# Mutations in a minibinder modelled against a cupin

The starting design is a helical minibinder of 65 residues that has no well-defined modelled position on its target, a cupin from an Acidimicrobiaceae bacterium. All structures and outcomes here are computed, with no laboratory measurement behind them.

Target sequence: MKVSEKSADGPLVRRIEDSDEENWSNNDGLIVRWWTLLSKDRTPSSGLTAGIAEIPVDAVAPERGHSHDQNEIYFILEGEGTLHTKTGKKHVIKGDAIFLPGGEEHHITNTGLETLKLLYVFDTDSFDDVEYVPPCP

Starting binder sequence: MESKEELLERALRYLEAWDEYGEEALKKYRENGLDGFIAAIARYFDFEQAPMMKAMMKKLEKYEQ

Folding the sequences together gives this model.
Amino acid sequence: MKVSEKSADGPLVRRIEDSDEENWSNNDGLIVRWWTLLSKDRTPSSGLTAGIAEIPVDAVAPERGHSHDQNEIYFILEGEGTLHTKTGKKHVIKGDAIFLPGGEEHHITNTGLETLKLLYVFDTDSFDDVEYVPPCP
Amino acid sequence: MESKEELLERALRYLEAWDEYGEEALKKYRENGLDGFIAAIARYFDFEQAPMMKAMMKKLEKYEQ
């Protein structure tokens, strides 16, 4: 019986408890917590990389964001925020899907009263593939 | 393989497009080490870049040993 080949080909189900919590803080406080759900360097997956991020109220953020070659989606799971692009700002709320085409300058800030929780997805094998480009003056 | 100074210079060149804070970040690193550098750059990076910043700080800590 070839159990290993059949058991290895099925769908992959991931949950937050399957991932290590990671975080980044500065001297002013917590900036973000995140959990990598799918990334080829950690999970048997390819073509898409995904995770969950939690951005606390009052997390420090820059005036301008970044860009990268990969397409990206944010999906807002809880809270609300402001999406910043080169051309302006958009308010985003729970249930919103945000498509960020490759090359689009962007970032999102928590402008609500509770933690902003979102799914982020890149169309690449691993988060290590993403090269962040600073905004052009 | 990359020297500490080379790593810091590369990090600062990465920051230059965001205005003049690159010079301030290097000054704060020289004064207060990694804590000073982190404090200076915290306003330039959004949440999505946090894994990159964490990885860069981990490399710099290796050179502080």
């Amino acid at each position: 019986m070839k159990v290993s080949e059949k058991s290895a080909d099925g769908p992959l189900v991931r949950r937050i408890e399957d991932s290590d919590e990671e975080n980044w803080s500065n001297n002013d406080g917590l900036i973000v917590r995140w959990w990598t759900l799918l990334s080829k360097d950690r999970t048997p997956s390819s073509g898409l990389t995904a995770g969950i991020a939690e951005i606390p109220v009052d997390a420090v953020a820059p005036e301008r964001g970044h860009s990268h070659d990969q397409n990206e989606i944010y999906f807002i799971l809880e809270g609300e925020g402001t999406l910043h692009t080169k051309t302006g700002k958009k308010h985003v709320i729970k249930g919103d899907a945000i498509f960020l085409p490759g090359g689009e300058e962007h970032h999102i800030t928590n402008t609500g009263l509770e933690t902003l929780k979102l799914l982020y997805v890149f169309d690449t094998d691993s988060f290590d593939d993403v090269e962040y480009v600073p905004p052009c003056p | 393989m990359e020297s500490k100074e080379e790593l810091l210079e590369r990090a600062l060149r990465y920051l230059e497009a965001w205005d003049e804070y690159g010079e301030e970040a290097l000054k704060k690193y020289r004064e207060n080490g990694l804590d000073g550098f982190i404090a200076a750059i915290a306003r330039y990076f959004d949440f999505e870049q946090a894994p990159m910043m964490k990885a860069m700080m981990k490399k710099l800590e290796k050179y502080e040993q």

Each mutant derives from, and is compared with, the best binder so far, called the working design. Mutated residues belong to the binder, and their contact partners to the target.

## 1. A50M + P51M

Owing to A50M + P51M, the predicted complex strengthens greatly and takes on a defined pose. In helix 4, Met50 lies against Trp24 and Val32, with a backbone hydrogen bond to Trp24, while Met51 meets Trp34, Tyr120 and Phe127. Flexible nonpolar chains plausibly suit this aromatic surface, and removing proline may steady the helix. This becomes the working design.

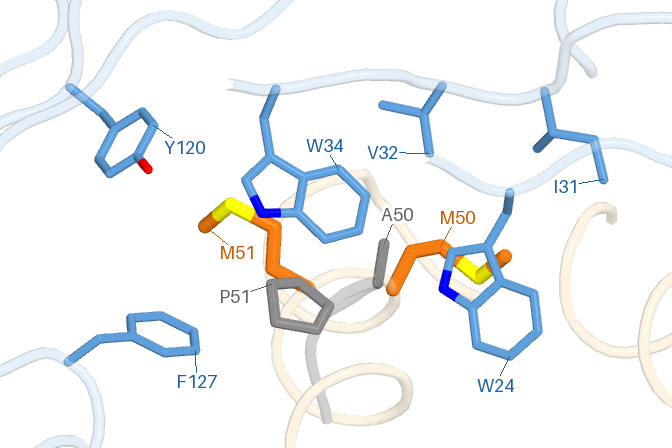
A50M + P51M near target Trp24, Trp34 and Phe127, with old side chains gray, new ones orange and target residues blue. Here and below, any dashes link polar atoms that lie close in one sampled model; the text follows the consensus of the predictions, so the two can differ.

## 2. A42W + E48L + Q49H

Seemingly, the A42W + E48L + Q49H mutant has far lower predicted affinity, and its pose is uncertain. Previously, Ala42 touched Ile31, Gln49 touched His66, and Glu48 hydrogen-bonded to His66, His68, Tyr74, His106 and Tyr132. Leucine cannot make these bonds, a likely cost, although the other mutations may contribute.

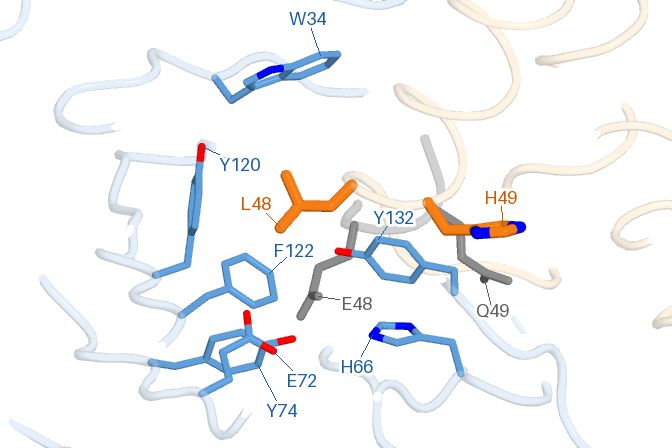
E48L + Q49H overlaid on the earlier pose, near target His66, Tyr74 and Tyr132.

## 3. A39Y + M51Y

The expected effect of A39Y + M51Y on affinity is strongly detrimental. Tyr39, in helix 3, only grazes Asn26. Tyr51 keeps Trp34 and Phe127 and gains hydrogen bonds to target Thr36 and Arg42, but loses Tyr120. Binder Tyr14 and Phe47 also lose contacts, suggesting that a rigid ring shifts the fit.

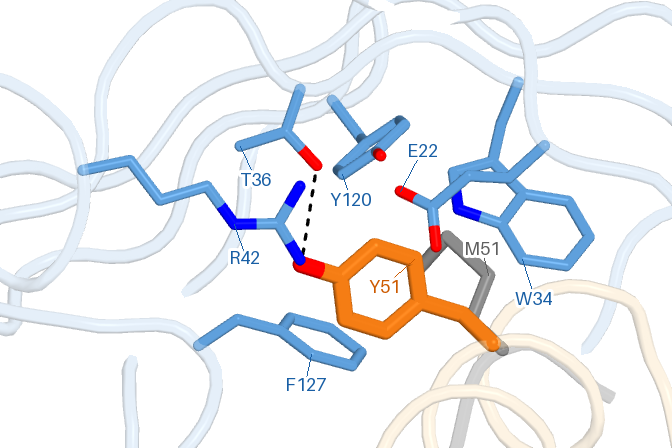
M51Y near target Trp34, Thr36, Arg42 and Phe127.

## 4. M51T + M53K

Modelling M51T + M53K gives severely impaired binding and no reliable pose. Threonine is probably too short to fill Met51's place among the aromatic rings. Met53 only brushed Trp24, but lysine's share of the loss is unresolved.

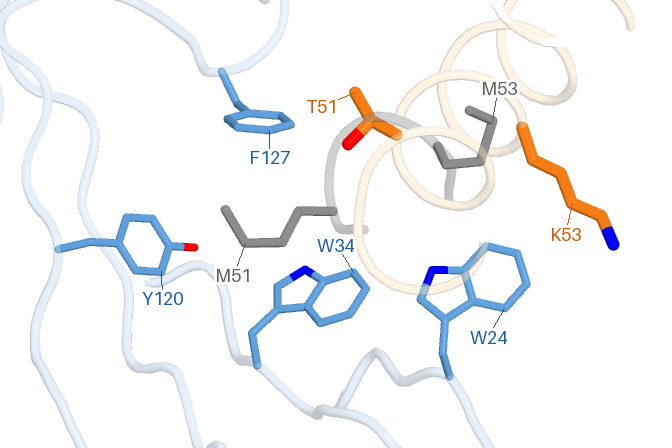
M51T + M53K overlaid on the earlier pose, near target Trp24, Trp34, Tyr120 and Phe127.

## 5. R43P + E48Q

If R43P + E48Q is applied, binding is predicted to go down. Pro43 retains the Val60 contact, though proline may strain helix 3. Gln48 replaces a close like-charge approach to Glu72 with a hydrogen bond, yet loses the bonds to His68, His106 and Tyr132. The carboxylate's wider network may outweigh its repulsion.

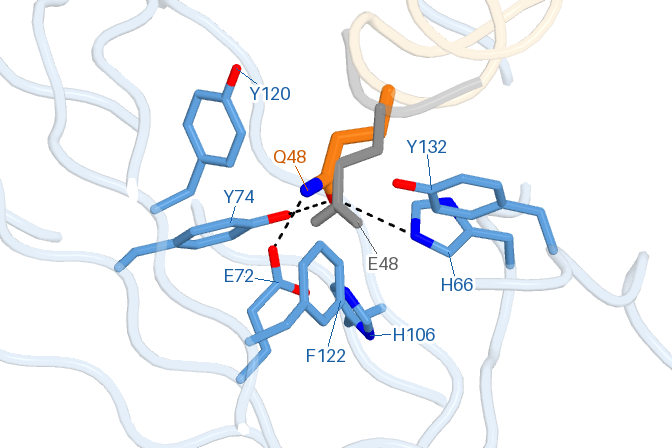
E48Q near target His66, Glu72, Tyr74 and His106.

## 6. A39E + Y44F + Q49E

With A39E + Y44F + Q49E, the modelled complex strengthens. Phe44 rests on Pro62, which tyrosine only skimmed, so a less polar ring may sit better there. Glu49 keeps the His66 contact, and position 39 still has no steady partner. No single mutation can be credited, and all three enter the working design.

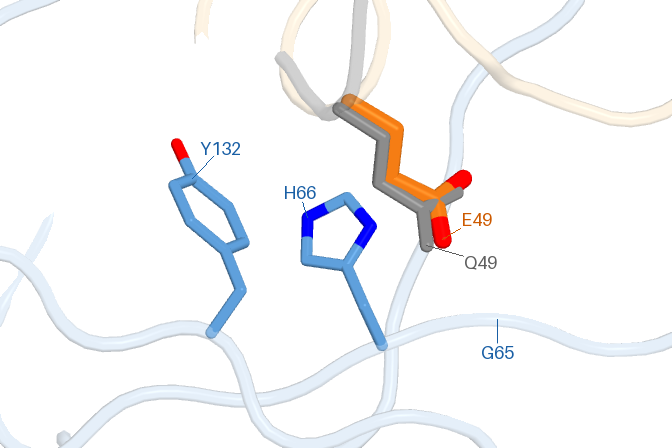
Q49E near target Gly65, His66 and Tyr132.

## 7. Y14W + D46K

The Y14W + D46K mutant appears to have much lower predicted affinity, with no settled pose. Tyr14, in helix 1, lay along Tyr132, Val133 and Pro134, while Asp46, in the loop before helix 4, touched His107. Either the larger ring or the charge reversal could be responsible.

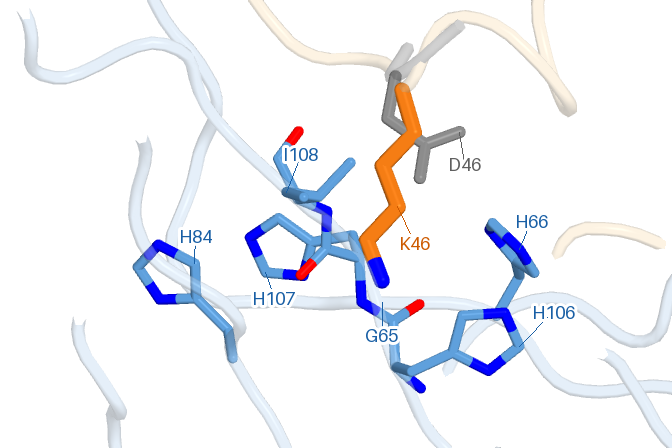
D46K overlaid on the earlier pose, near target His66, His106 and His107.

## 8. F44A + E48V

The computed effect of F44A + E48V on affinity is highly detrimental, and the binder cannot be placed reliably. Alanine removes the ring that met Pro62. Valine, like leucine earlier, offers no side-chain hydrogen bonds to the histidines and tyrosines around position 48.

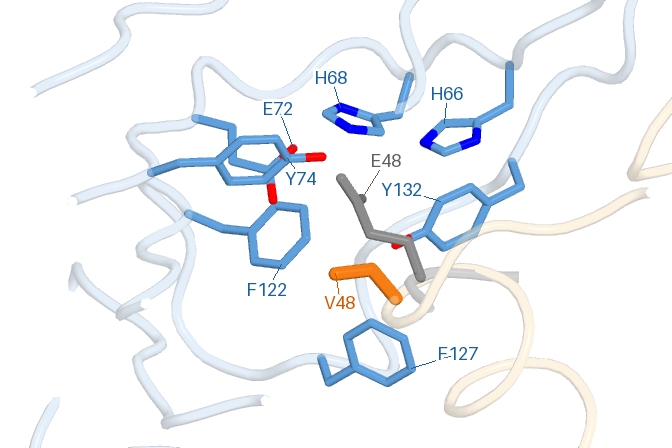
E48V overlaid on the earlier pose, near target His66, His68, Tyr74 and Tyr132.

## 9. I38V + M50I + K54V

For I38V + M50I + K54V, the prediction is greatly impaired binding. Val38 still touches Trp24, but Ile50 loses that residue and keeps only Val32. Val54 gives up Trp34 and lysine's hydrogen bond to the Asn23 backbone. Shorter, branched side chains seem to cover this surface less well.

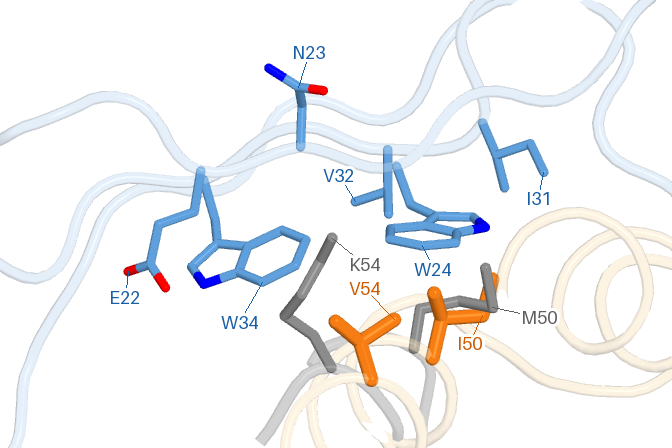
M50I + K54V near target Asn23, Trp24, Val32 and Trp34.

## 10. A17Y + I38Y + M52Y

If A17Y + I38Y + M52Y is introduced, expected binding falls sharply. The tyrosines keep the earlier contacts with Pro134, Trp24 and Tyr132, respectively, and add Pro135 and Glu131. Binder Phe44 leaves Pro62, but the contacts do not readily explain so large a loss.

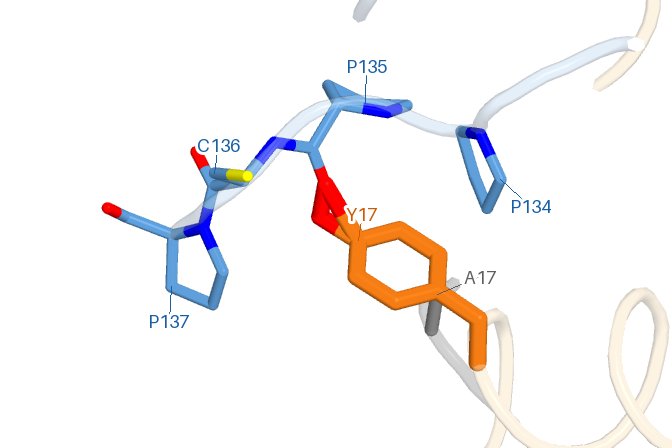
A17Y near target Pro134, Pro135 and Pro137.

## 11. A42S + E49Q

Owing to A42S + E49Q, the computed complex strengthens. Ser42 exchanges alanine's Ile31 contact for a hydrogen bond to Trp24, and the restored Gln49 stays against His66. Binder Trp18, Ile41 and Asp46 gain contacts, while Phe44 loses Pro62, Phe47 loses Tyr120 and Met50 loses its backbone bond. The small hydroxyl plausibly helps, although its effect is not isolated. Both mutations join the working design.

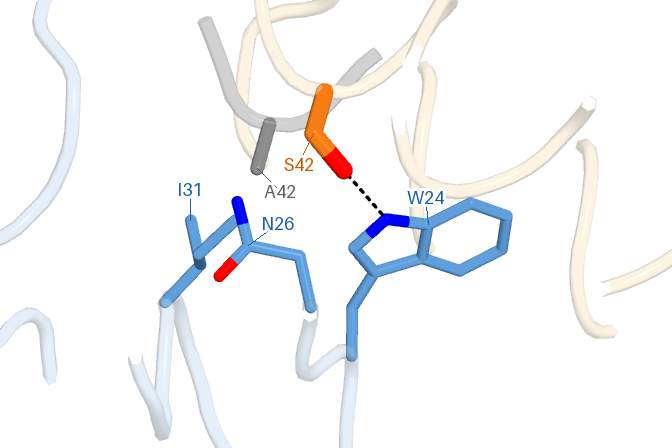
A42S near target Trp24, Asn26 and Ile31.

## 12. E48D + M57D + K58Q

Seemingly, the E48D + M57D + K58Q mutant's modelled affinity is far lower, and its placement is unresolved. Asp48 keeps the charge but may be too short to reach glutamate's partners. Asp57 puts a charge where methionine covered Trp24, and Gln58 cannot form lysine's salt bridge with Glu22.

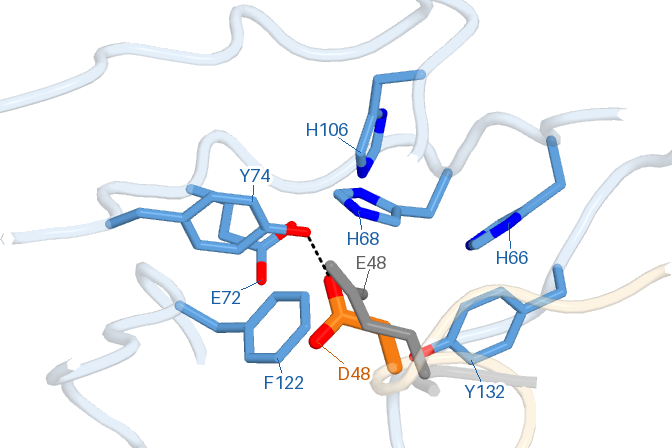
E48D overlaid on the earlier pose, near target His66, His68, Tyr74 and His106.

## 13. Q49E + K54V

The predicted effect of Q49E + K54V on affinity is strongly detrimental. Glu49 still meets His66, and Val54 retains Trp24 and Trp34, but the Asn23 bond disappears and binder Met52 leaves Phe127. Because Q49E appeared in an earlier improvement, the loss of lysine is the likelier cause.

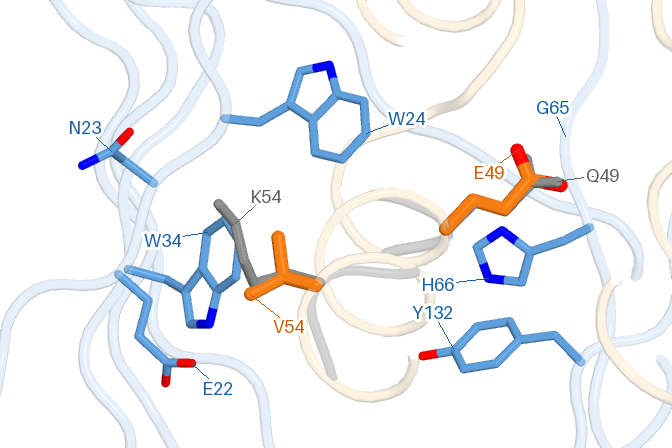
Q49E + K54V near target Asn23, Trp24, Trp34 and His66.

## 14. I38L + A55L

Modelling I38L + A55L yields greatly impaired binding. Leu55 reaches Phe127 and Asp128, where alanine had no steady partner, while Leu38 keeps Trp24 but loses Asn26. Binder Ile41 and Ser42 lose their hold on Trp24, and Asp46 its packing against His66, suggesting that the leucines unsettle the fit.

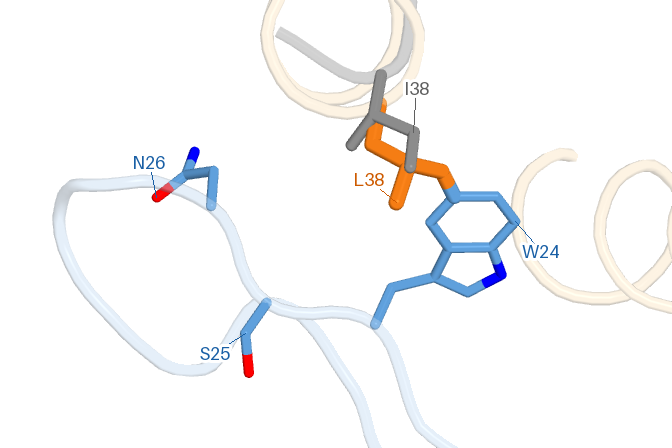
I38L near target Trp24, Ser25 and Asn26.

## 15. I41Q + F47L

If I41Q + F47L is applied, predicted binding drops steeply. Phe47 occupies a pocket formed by Val32, Ala53, Ile55, Tyr74, Ile108 and Leu118. Leucine misses Tyr74 and Ile108, probably underfilling it. The polar Gln41 also makes scant contact with Trp24, and binder Ser42 loses its hydrogen bond.

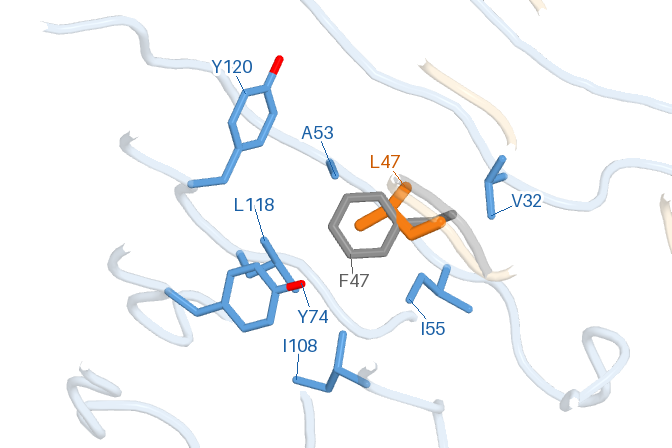
F47L near target Val32, Ile55, Tyr74 and Ile108.

## 16. R43K + K54V

With R43K + K54V, the predicted complex weakens. Lys43, like arginine, only brushes Val60 and Pro62. Val54 again keeps both tryptophans but lacks the Asn23 bond. Every mutant carrying K54V fares worse, which supports a role for that bond.

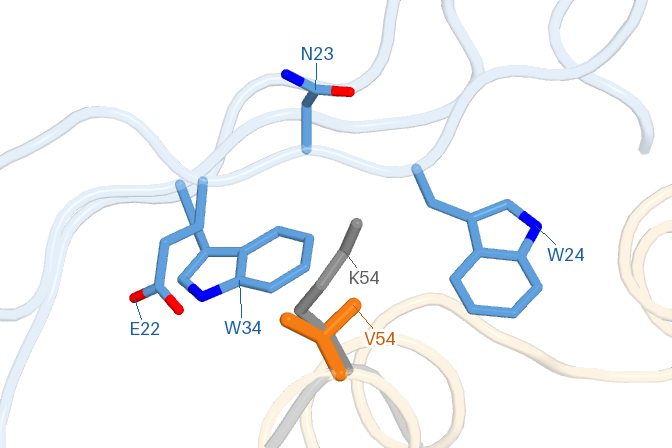
K54V near target Glu22, Asn23, Trp24 and Trp34.

## 17. D35E + I38L + A55L

The D35E + I38L + A55L mutant appears to have much lower computed affinity. Position 35, in helix 3, remains without a steady partner, and the leucines repeat their earlier contacts. Binder Ser42 switches from Trp24 to Asn26, and binder Arg43 gains a salt bridge with Asp28, but Met50 leaves Ile31 and Val32. The leucine pair again seems to disturb the packing around Trp24.

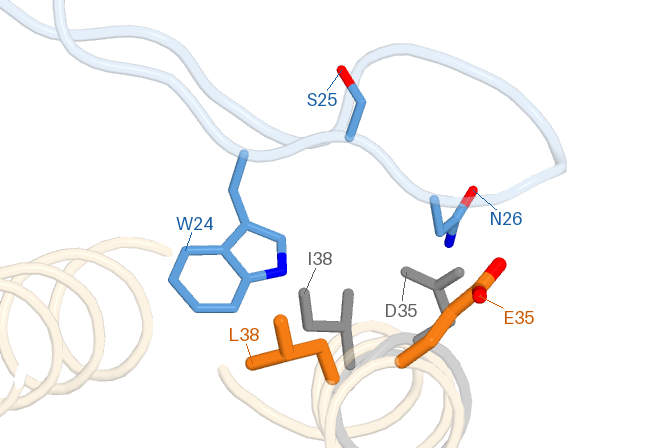
D35E + I38L with target Trp24, Ser25 and Asn26.

## The final design and what the predictions favor

Mutant 11 is the best design overall. It carries A39E + A42S + Y44F + A50M + P51M, has a confidently modelled interface, and is predicted to bind far better than the starting design.

Final binder sequence: MESKEELLERALRYLEAWDEYGEEALKKYRENGLDGFIEAISRFFDFEQMMMMKAMMKKLEKYEQ

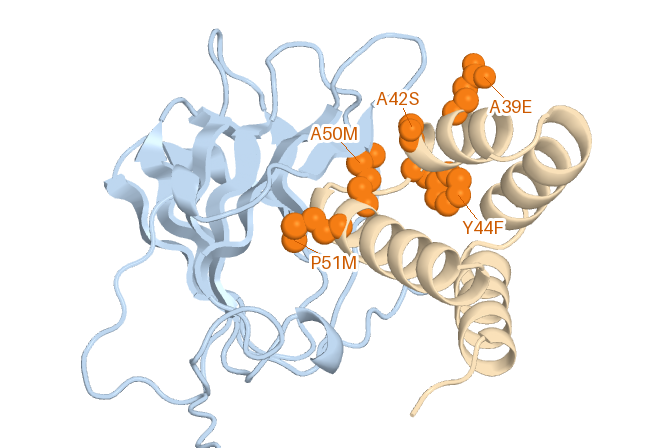
The final complex, with the target pale blue, the binder pale orange and side chains that differ from the start as orange spheres.

The predictions favor an interface centered on binder helix 4, although the mutations were always tested in combination. Phe47 fills the hydrophobic pocket, Glu48 supplies a long carboxylate to the histidine and tyrosine cluster, and Met50 and Met51 fit against the aromatic surface. Target Trp24 is best surrounded by nonpolar Ile38, Ile41 and Met57, with the small Ser42 as a hydrogen-bond partner. At the edges, binder Lys54 reaches the Asn23 backbone, Lys58 and Lys59 pair with Glu22 and Asp128, Asp46 bonds to His66, and Tyr14 and Trp18 rest on the target's C-terminal tail.

The predictions argue against neutralizing or shortening Glu48, shrinking Phe47, replacing Met50, Met51 or Lys54 with short branched residues, and adding bulk simply to gain contacts.